# Fitting a minibinder to a Rhizobium DUF982 protein

A methionine sits on one of the target's helices, its long, flexible side chain lying among leucines, an isoleucine and small alanines. Loops and polar side chains border this greasy patch. The target is a DUF982 domain-containing protein from Rhizobium, possibly just one domain of it, and its partner here is an 85-residue helical minibinder. All the structures and effects on binding come from computation, with nothing measured in the lab.

The target sequence: MPELSPVPIKEISAQIHGVGGYKTVHTVADLAGILMSNNWPKKAGDPFFQRAIAACLTALEVQGQGEKARKAFVDAARKAGITVLPDDAVRH

The starting binder: SIRLSDLLKLAFEIAEEILKEKGELDSNSAVWIANEVYKRLKKEAPNASESKINFIIGLVKILVDLLKEGKEEEAFKLLEEVEKQ

In silico complex, binder last:
Amino acid sequence: MPELSPVPIKEISAQIHGVGGYKTVHTVADLAGILMSNNWPKKAGDPFFQRAIAACLTALEVQGQGEKARKAFVDAARKAGITVLPDDAVRH
Amino acid sequence: SIRLSDLLKLAFEIAEEILKEKGELDSNSAVWIANEVYKRLKKEAPNASESKINFIIGLVKILVDLLKEGKEEEAFKLLEEVEKQ
């Protein structure tokens, strides 16, 4: 049976466990896991969350576009007040 | 093999059937509903791998929670966003 491959991404860490509580992941499958976890603060009424879930699902389906899913995840995390590292888009 | 979007649609239809039969659910029922959806998915999509089913069940829990909160439009928006991809 074909198995769902995780789809690699450039490493990212998300602060989902409070101060100093970062989770570091390397795959779209793990990004989706963070989005669906109880640690994600607000799922309802958030179009950024919806876009991030959809982008992760697309990446897993086509077995590619990992960086597009990563970008959508970063956008959703910032909207939800979750710090992500590396913070390549921020000046200062 | 079955597409993740098609598996999600099937899982959501199953979840809706279960919710219609049981009426209003308490906060603990999302896990129970997810387990029932899992059992039926194994029958209706026997060629779907365990990793695909487990991923879809995570989404089903989110959709069930939205439905329990009366947020049907948001549940359908998530499905629409997935279908656009």

The methionine is the target's Met36, and the binder's third helix lies across it with Phe55, Leu59 and Ile62. The fourth helix runs along the target from Ala44 to Thr58, while the start of the first meets target Leu57, Leu60 and Glu61. Substitutions always refer to the binder, and each variant is compared with its parent, the best design up to that point.

## The hydrophobic patch and its borders

What do L78K and V82E do in the fourth helix? The variant is predicted to bind far more weakly, and no reliable complex emerges. In the parent, Leu78 rests on target Gln50 and Ile53, and Val82 on target Ala54 and Leu57. Burying charges against this mostly nonpolar surface is probably costly, though the pair cannot be judged separately.

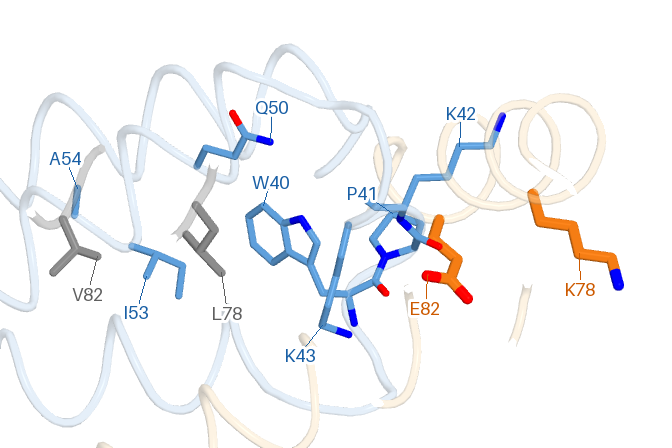
L78K and V82E laid onto the parent's pose near target Gln50, Ile53 and Ala54, with old side chains gray, new ones orange and target residues blue. Throughout, dashed lines are the polar contacts of just the one model drawn; the text counts only contacts that most of the models share.

How about L4A and Q85R, at opposite ends of the chain? They are predicted to weaken binding greatly, leaving the binder's position uncertain. Binder Leu4 nestles against target Leu57, Leu60 and Glu61, and its backbone hydrogen-bonds to Glu61. Alanine could not fill that space, while arginine may not reproduce Gln85's hydrogen bond to target Thr58.

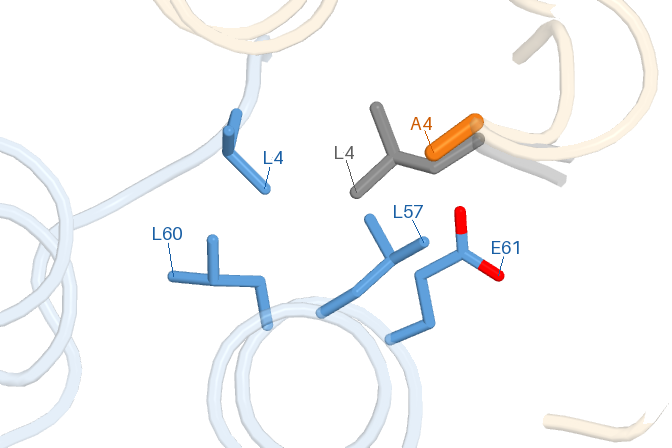
L4A beside target Leu4, Leu57, Leu60 and Glu61.

What happens with L4T and K52F? Predicted binding is much weaker, again without a dependable pose. Threonine is shorter and more polar than leucine, a plausible mismatch for the target's leucines. Phenylalanine also puts a rigid ring where the flexible Lys52 lay against the target's own Leu4, so either substitution could matter.

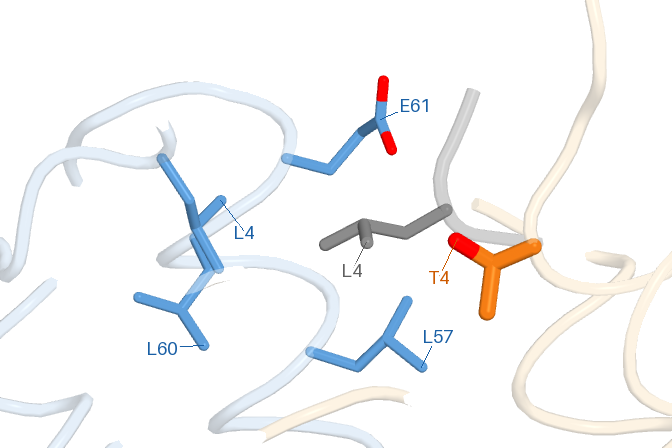
L4T laid onto the parent's pose near target Leu4, Leu57, Leu60 and Glu61.

And I62V with K77E? This variant is predicted to bind far more tightly and becomes the parent. Val62 keeps isoleucine's contacts with target Met36 and Lys43 and adds Phe49. Lys77 only grazed target Gln50, and Glu77 just brushes Gln50 and Gly45. Binder Glu74 now rests on Gly45 instead of hydrogen-bonding to its backbone. The smaller valine may seat better, and glutamate may suit the nearby target Lys43 and Arg51, but these modest shifts do not fully explain the gain.

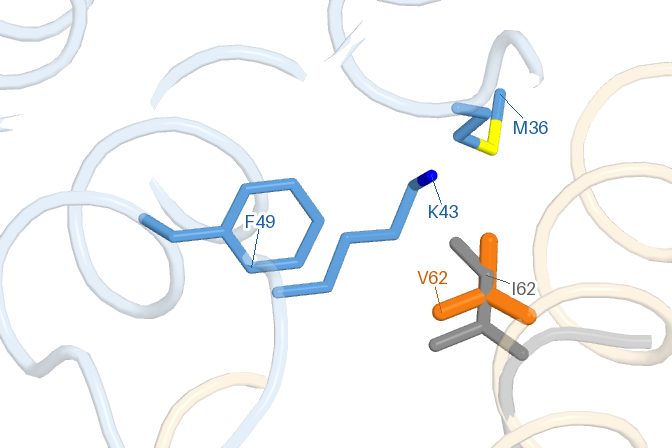
I62V among target Met36, Lys43 and Phe49.

Where do G58D and Q85N take the design? They are predicted to strengthen binding, and both are carried forward. Gly58 hardly reached target Met36, whereas Asp58 has a side chain to lay against it. Binder Ser51 also gains a backbone hydrogen bond to target Glu3. The shorter Asn85 gives up glutamine's contact with target Ala54 and its hydrogen bond to Thr58, which it now only skims. The added contacts point toward position 58, but that is an inference.

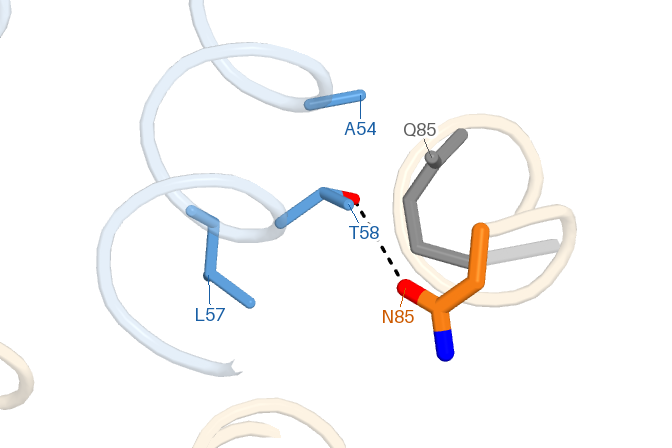
Q85N near target Ala54, Leu57 and Thr58.

What comes of L4H and V82F? The pair is predicted to bind far more weakly, with no convincing placement on the target. Binder Leu4 and Val82 both touch target Leu57 in the parent. Histidine brings polarity there and phenylalanine brings bulk, so both may fit less well than the aliphatic originals.

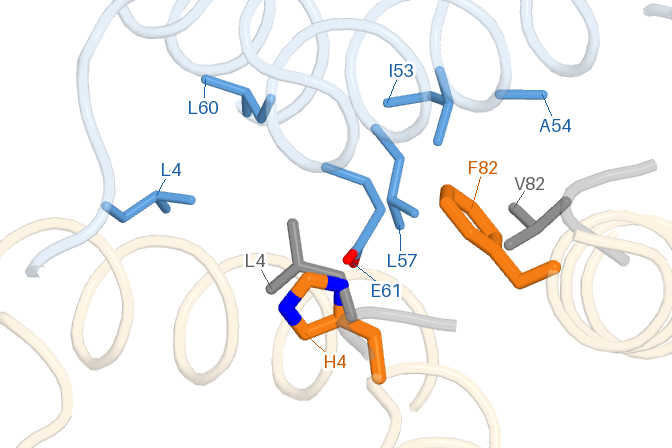
L4H and V82F laid onto the parent's pose around target Ala54, Leu57, Leu60 and Glu61.

## Around target Met36 and Gln50

What if D58G and E77K restore two starting residues? The result is predicted to bind much more weakly. Gly58 loses most of the contact with target Met36, and Lys77 lacks the hydrogen bond that Glu77 makes to target Gln50 in the current parent. Binder Glu74 reverts to hydrogen-bonding with the backbone of target Gly45. This suggests that at least one of the two acidic residues is useful.

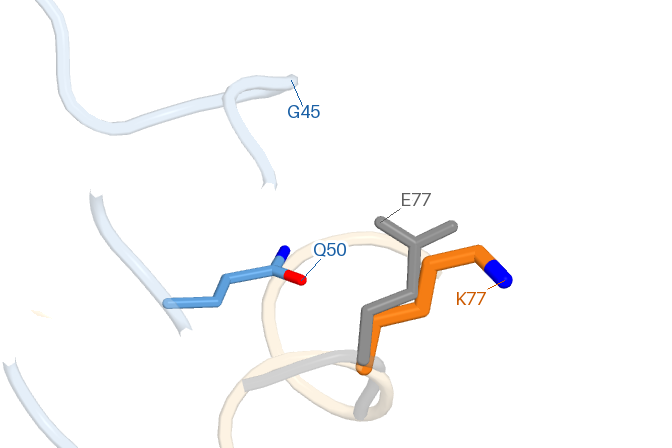
E77K near target Gly45 and Gln50.

How do K71Q and L78Y fare? They are predicted to weaken binding sharply. Tyr78 keeps leucine's contacts with target Gln50 and Ile53 and adds Phe49, but Gln71 largely lets go of target Ala44, where Lys71 rested. Binder Glu81 slips off target Gln50, Ser51 loses its backbone bond to target Glu3, and Glu74 swaps packing for a hydrogen bond at target Gly45. The larger ring may gain its contact by displacing its neighbors.

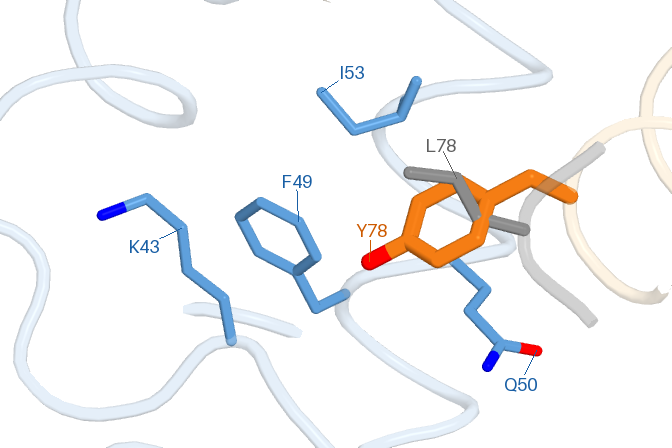
L78Y among target Lys43, Phe49, Gln50 and Ile53.

What about K52R alongside D58G? Binding is predicted to be weaker. Arg52 still lies against target Leu4 and adds a salt bridge to target Glu61. However, Gly58 again scarcely reaches target Met36, and binder Ser51 loses its backbone bond to target Glu3. A salt bridge competes with water, and this one apparently does not cover those losses.

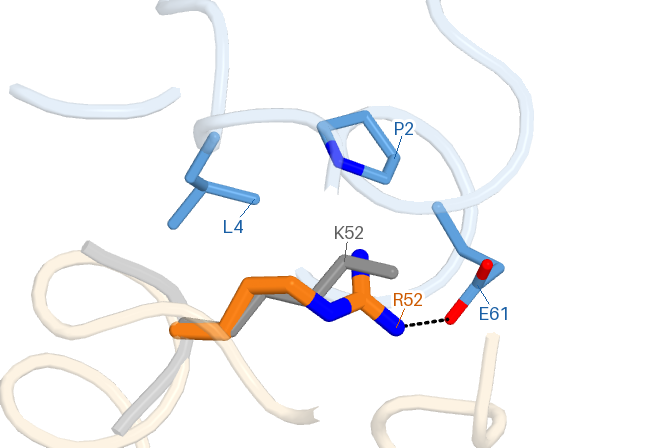
K52R near target Pro2, Leu4 and Glu61.

What follows from I14L and V82E? This variant is predicted to bind far more weakly, and its docking becomes unreliable. Binder Ile14 has no lasting contact with the target, so suspicion falls on placing a carboxylate against target Ala54 and Leu57. That fits the earlier V82E variant, although I14L could also disturb the binder's fold.

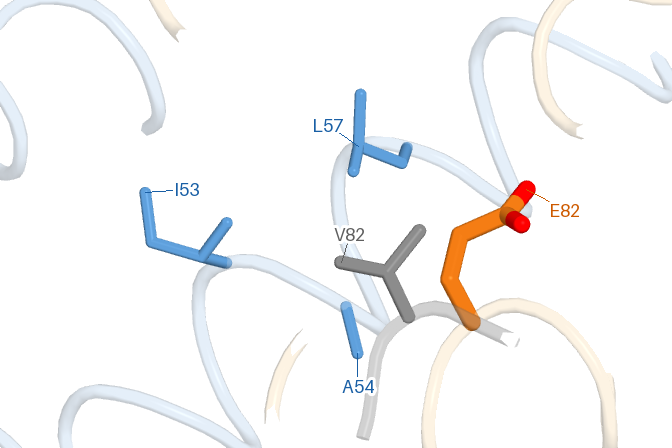
V82E beside target Ile53, Ala54 and Leu57.

Do the conservative substitutions R3K and V62L change anything? Together they are predicted to weaken binding greatly. Lys3 touches target Glu61 just as arginine did. Leu62 touches target Lys43 and Phe49 but loses Met36, which both valine and isoleucine reach. Those two branch right next to the backbone, a shape that may suit this spot better.

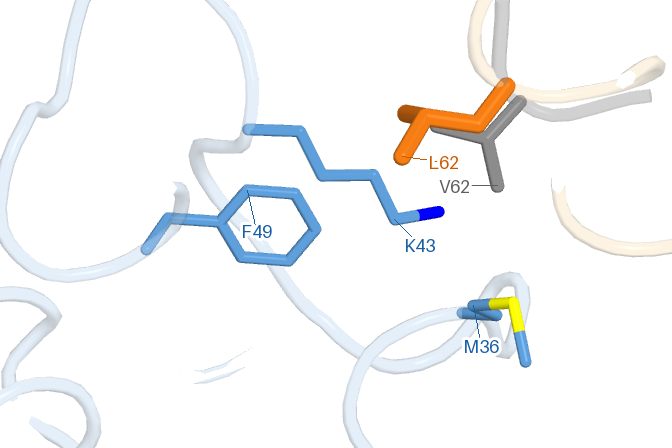
V62L among target Met36, Lys43 and Phe49.

What is the effect of L59K and E77D? Predicted binding is far weaker, and no trustworthy pose remains. Binder Leu59 spans target Met36 and Ile53, where lysine's charge would probably be cut off from water. Aspartate may also be too short to keep Glu77's hydrogen bond to target Gln50.

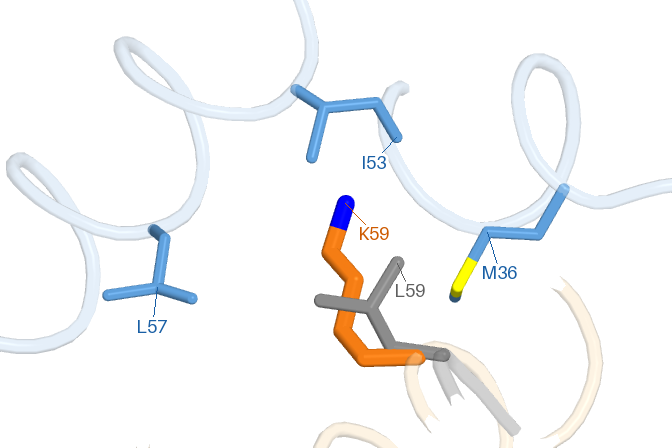
L59K laid onto the parent's pose near target Met36, Ile53 and Leu57.

How does the interface take F55W and E81V? The variant is predicted to bind much more weakly. Binder Phe55 sits among target Leu4, Ala32, Met36, Leu57 and Leu60; tryptophan picks up Ala29 but loses Leu57. Val81 only grazes target Gln50 and Ala54, where glutamate lay along Gln50 and Arg51. Binder Ser51 also loses its hydrogen bonds to target Glu3, perhaps because the larger ring shifts the helix.

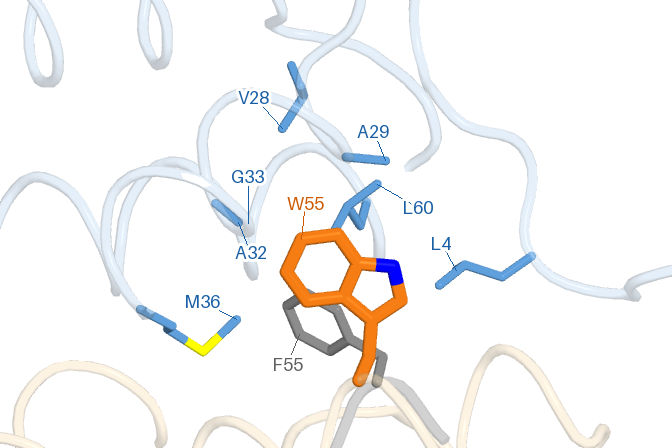
F55W surrounded by target Leu4, Ala29, Ala32, Met36 and Leu60.

## The target's Lys43 loop and neighboring helix

What do K71L and E74I bring? They are predicted to weaken binding substantially. Leu71 drops lysine's contact with target Ala44, and Ile74 keeps Ala44 but loses Gly45. Binder Leu66 and Glu77 gain packing on target Lys43 and Gln50 respectively, while Leu59 leaves target Ile53 and Glu81 leaves Gln50. This rim, with its exposed backbone, may prefer long polar side chains.

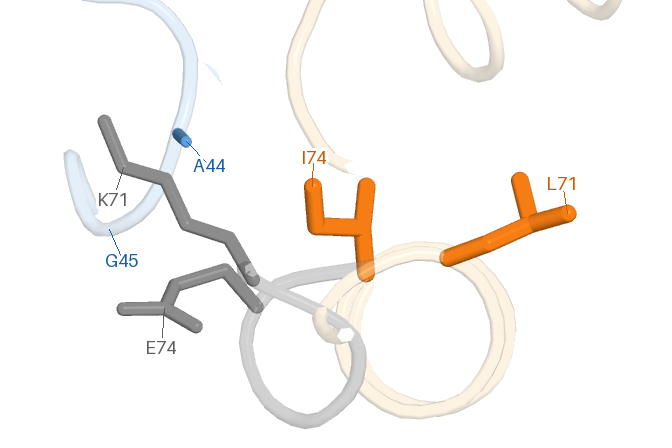
K71L and E74I by target Ala44 and Gly45.

What does L66E do alone? It is predicted to make binding far weaker. Glu66 still touches target Ala44, as leucine did, but binder Glu77 loses its hydrogen bond to target Gln50. Another negative charge near binder Glu74 and Glu77 may unsettle this corner, besides removing nonpolar surface.

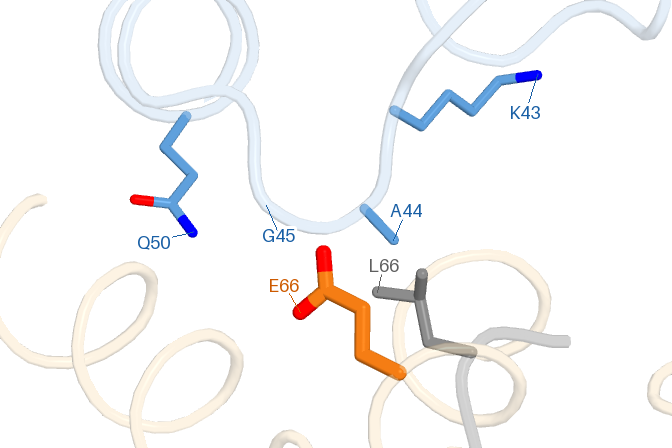
L66E near target Lys43, Ala44, Gly45 and Gln50.

And E81T on its own? It is predicted to bind much more weakly than the parent. Threonine keeps target Gln50 but no longer reaches Arg51. Hydrogen bonds from binder Glu77 to target Gln50 and from Ser51's backbone to target Glu3 disappear, while Glu74 gains one to target Gly45. As with valine here, the likely problem is losing a long acidic side chain beside an arginine.

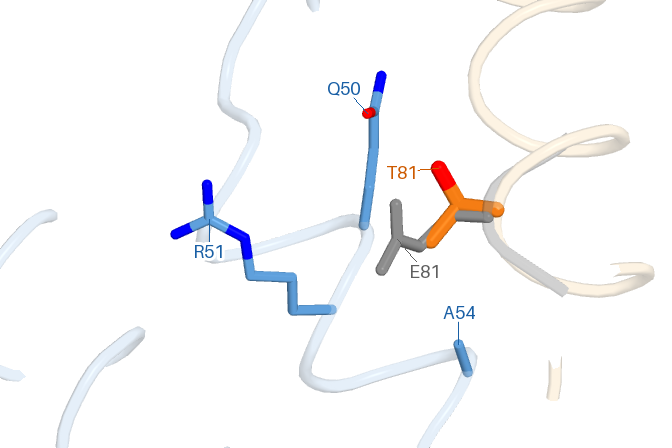
E81T beside target Gln50, Arg51 and Ala54.

How does L66F alone compare? It is predicted to bind more tightly and becomes the parent. Phenylalanine keeps leucine's contact with target Ala44 and extends to Lys43. Lysine's stem is nonpolar and can support an aromatic ring, so the broader surface is a plausible source of the gain.

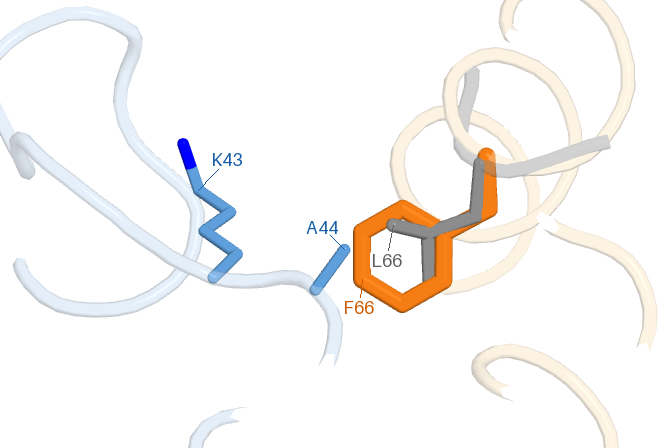
L66F next to target Lys43 and Ala44.

## The binder's outlying positions

What happens with K22L and I33V? Predicted binding is essentially unchanged, and the parent stays. Neither position, in the binder's first and second helices, holds a steady contact with the target before or after. Binder Asn85 loses the contact it has with target Thr58 in the parent, with no apparent cost.

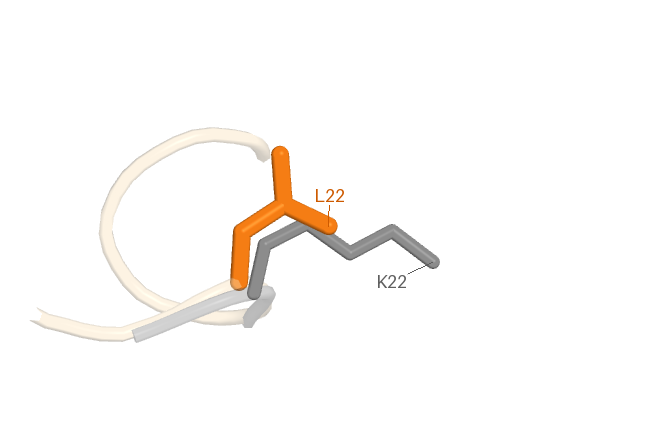
K22L, with no target residue close enough to be drawn.

What about V31N and E72A? The variant is predicted to bind about as tightly as the parent, which is retained. Both positions stay clear of the target, with old or new side chains. Binder Asn85 again lifts off target Thr58, suggesting that this terminal contact contributes little.

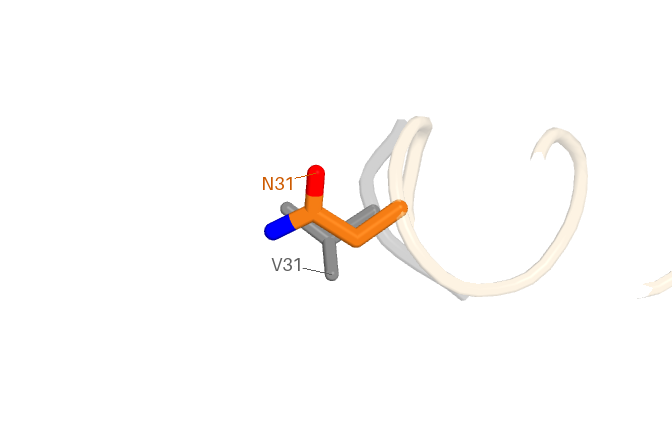
V31N, with no target residue near enough to be shown.

## What this target wants

The best design carries G58D, I62V, L66F, K77E and Q85N. It is predicted to bind far more tightly than the starting binder, and its modelled interface is confident.

Its sequence: SIRLSDLLKLAFEIAEEILKEKGELDSNSAVWIANEVYKRLKKEAPNASESKINFIIDLVKVLVDFLKEGKEEEAFELLEEVEKN

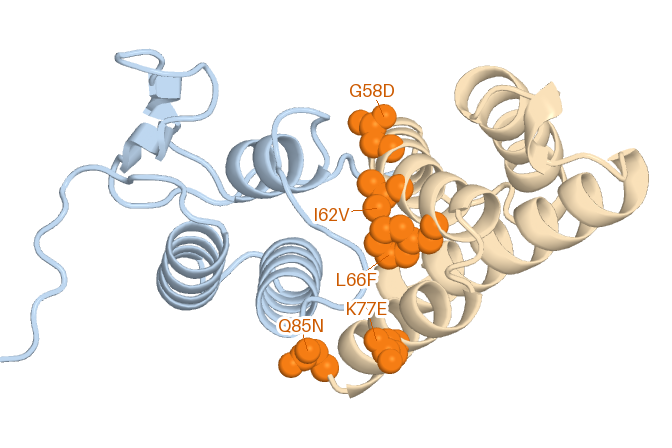
The whole final complex, with the target pale blue, the binder pale orange and side chains that differ from the start as orange spheres.

The predictions favor a closely fitted hydrophobic center. Binder Leu4, Phe55, Leu59, Leu78 and Val82 cover the patch formed by target Met36, Ile53, Ala54, Leu57 and Leu60, and a small branched valine at binder position 62 reaches Met36 and Lys43. These positions were changed only in pairs of substitutions, so their individual preferences are inferred.

At the rim, the clearest preferences, each tested alone, are phenylalanine at binder position 66, against target Lys43 and Ala44, and glutamate at 81, along target Gln50 and Arg51. Less directly, the predictions favor binder Asp58 against target Met36, Glu77 toward target Gln50, and the long polar Lys71 and Glu74 at the loop around target Ala44.

They argue against charges at binder positions 59, 78 and 82, an acid at 66, smaller or polar residues at 4, short side chains at 81, and larger rings at 55, 78 or 82. A new contact is worth having only if the surrounding ones survive it.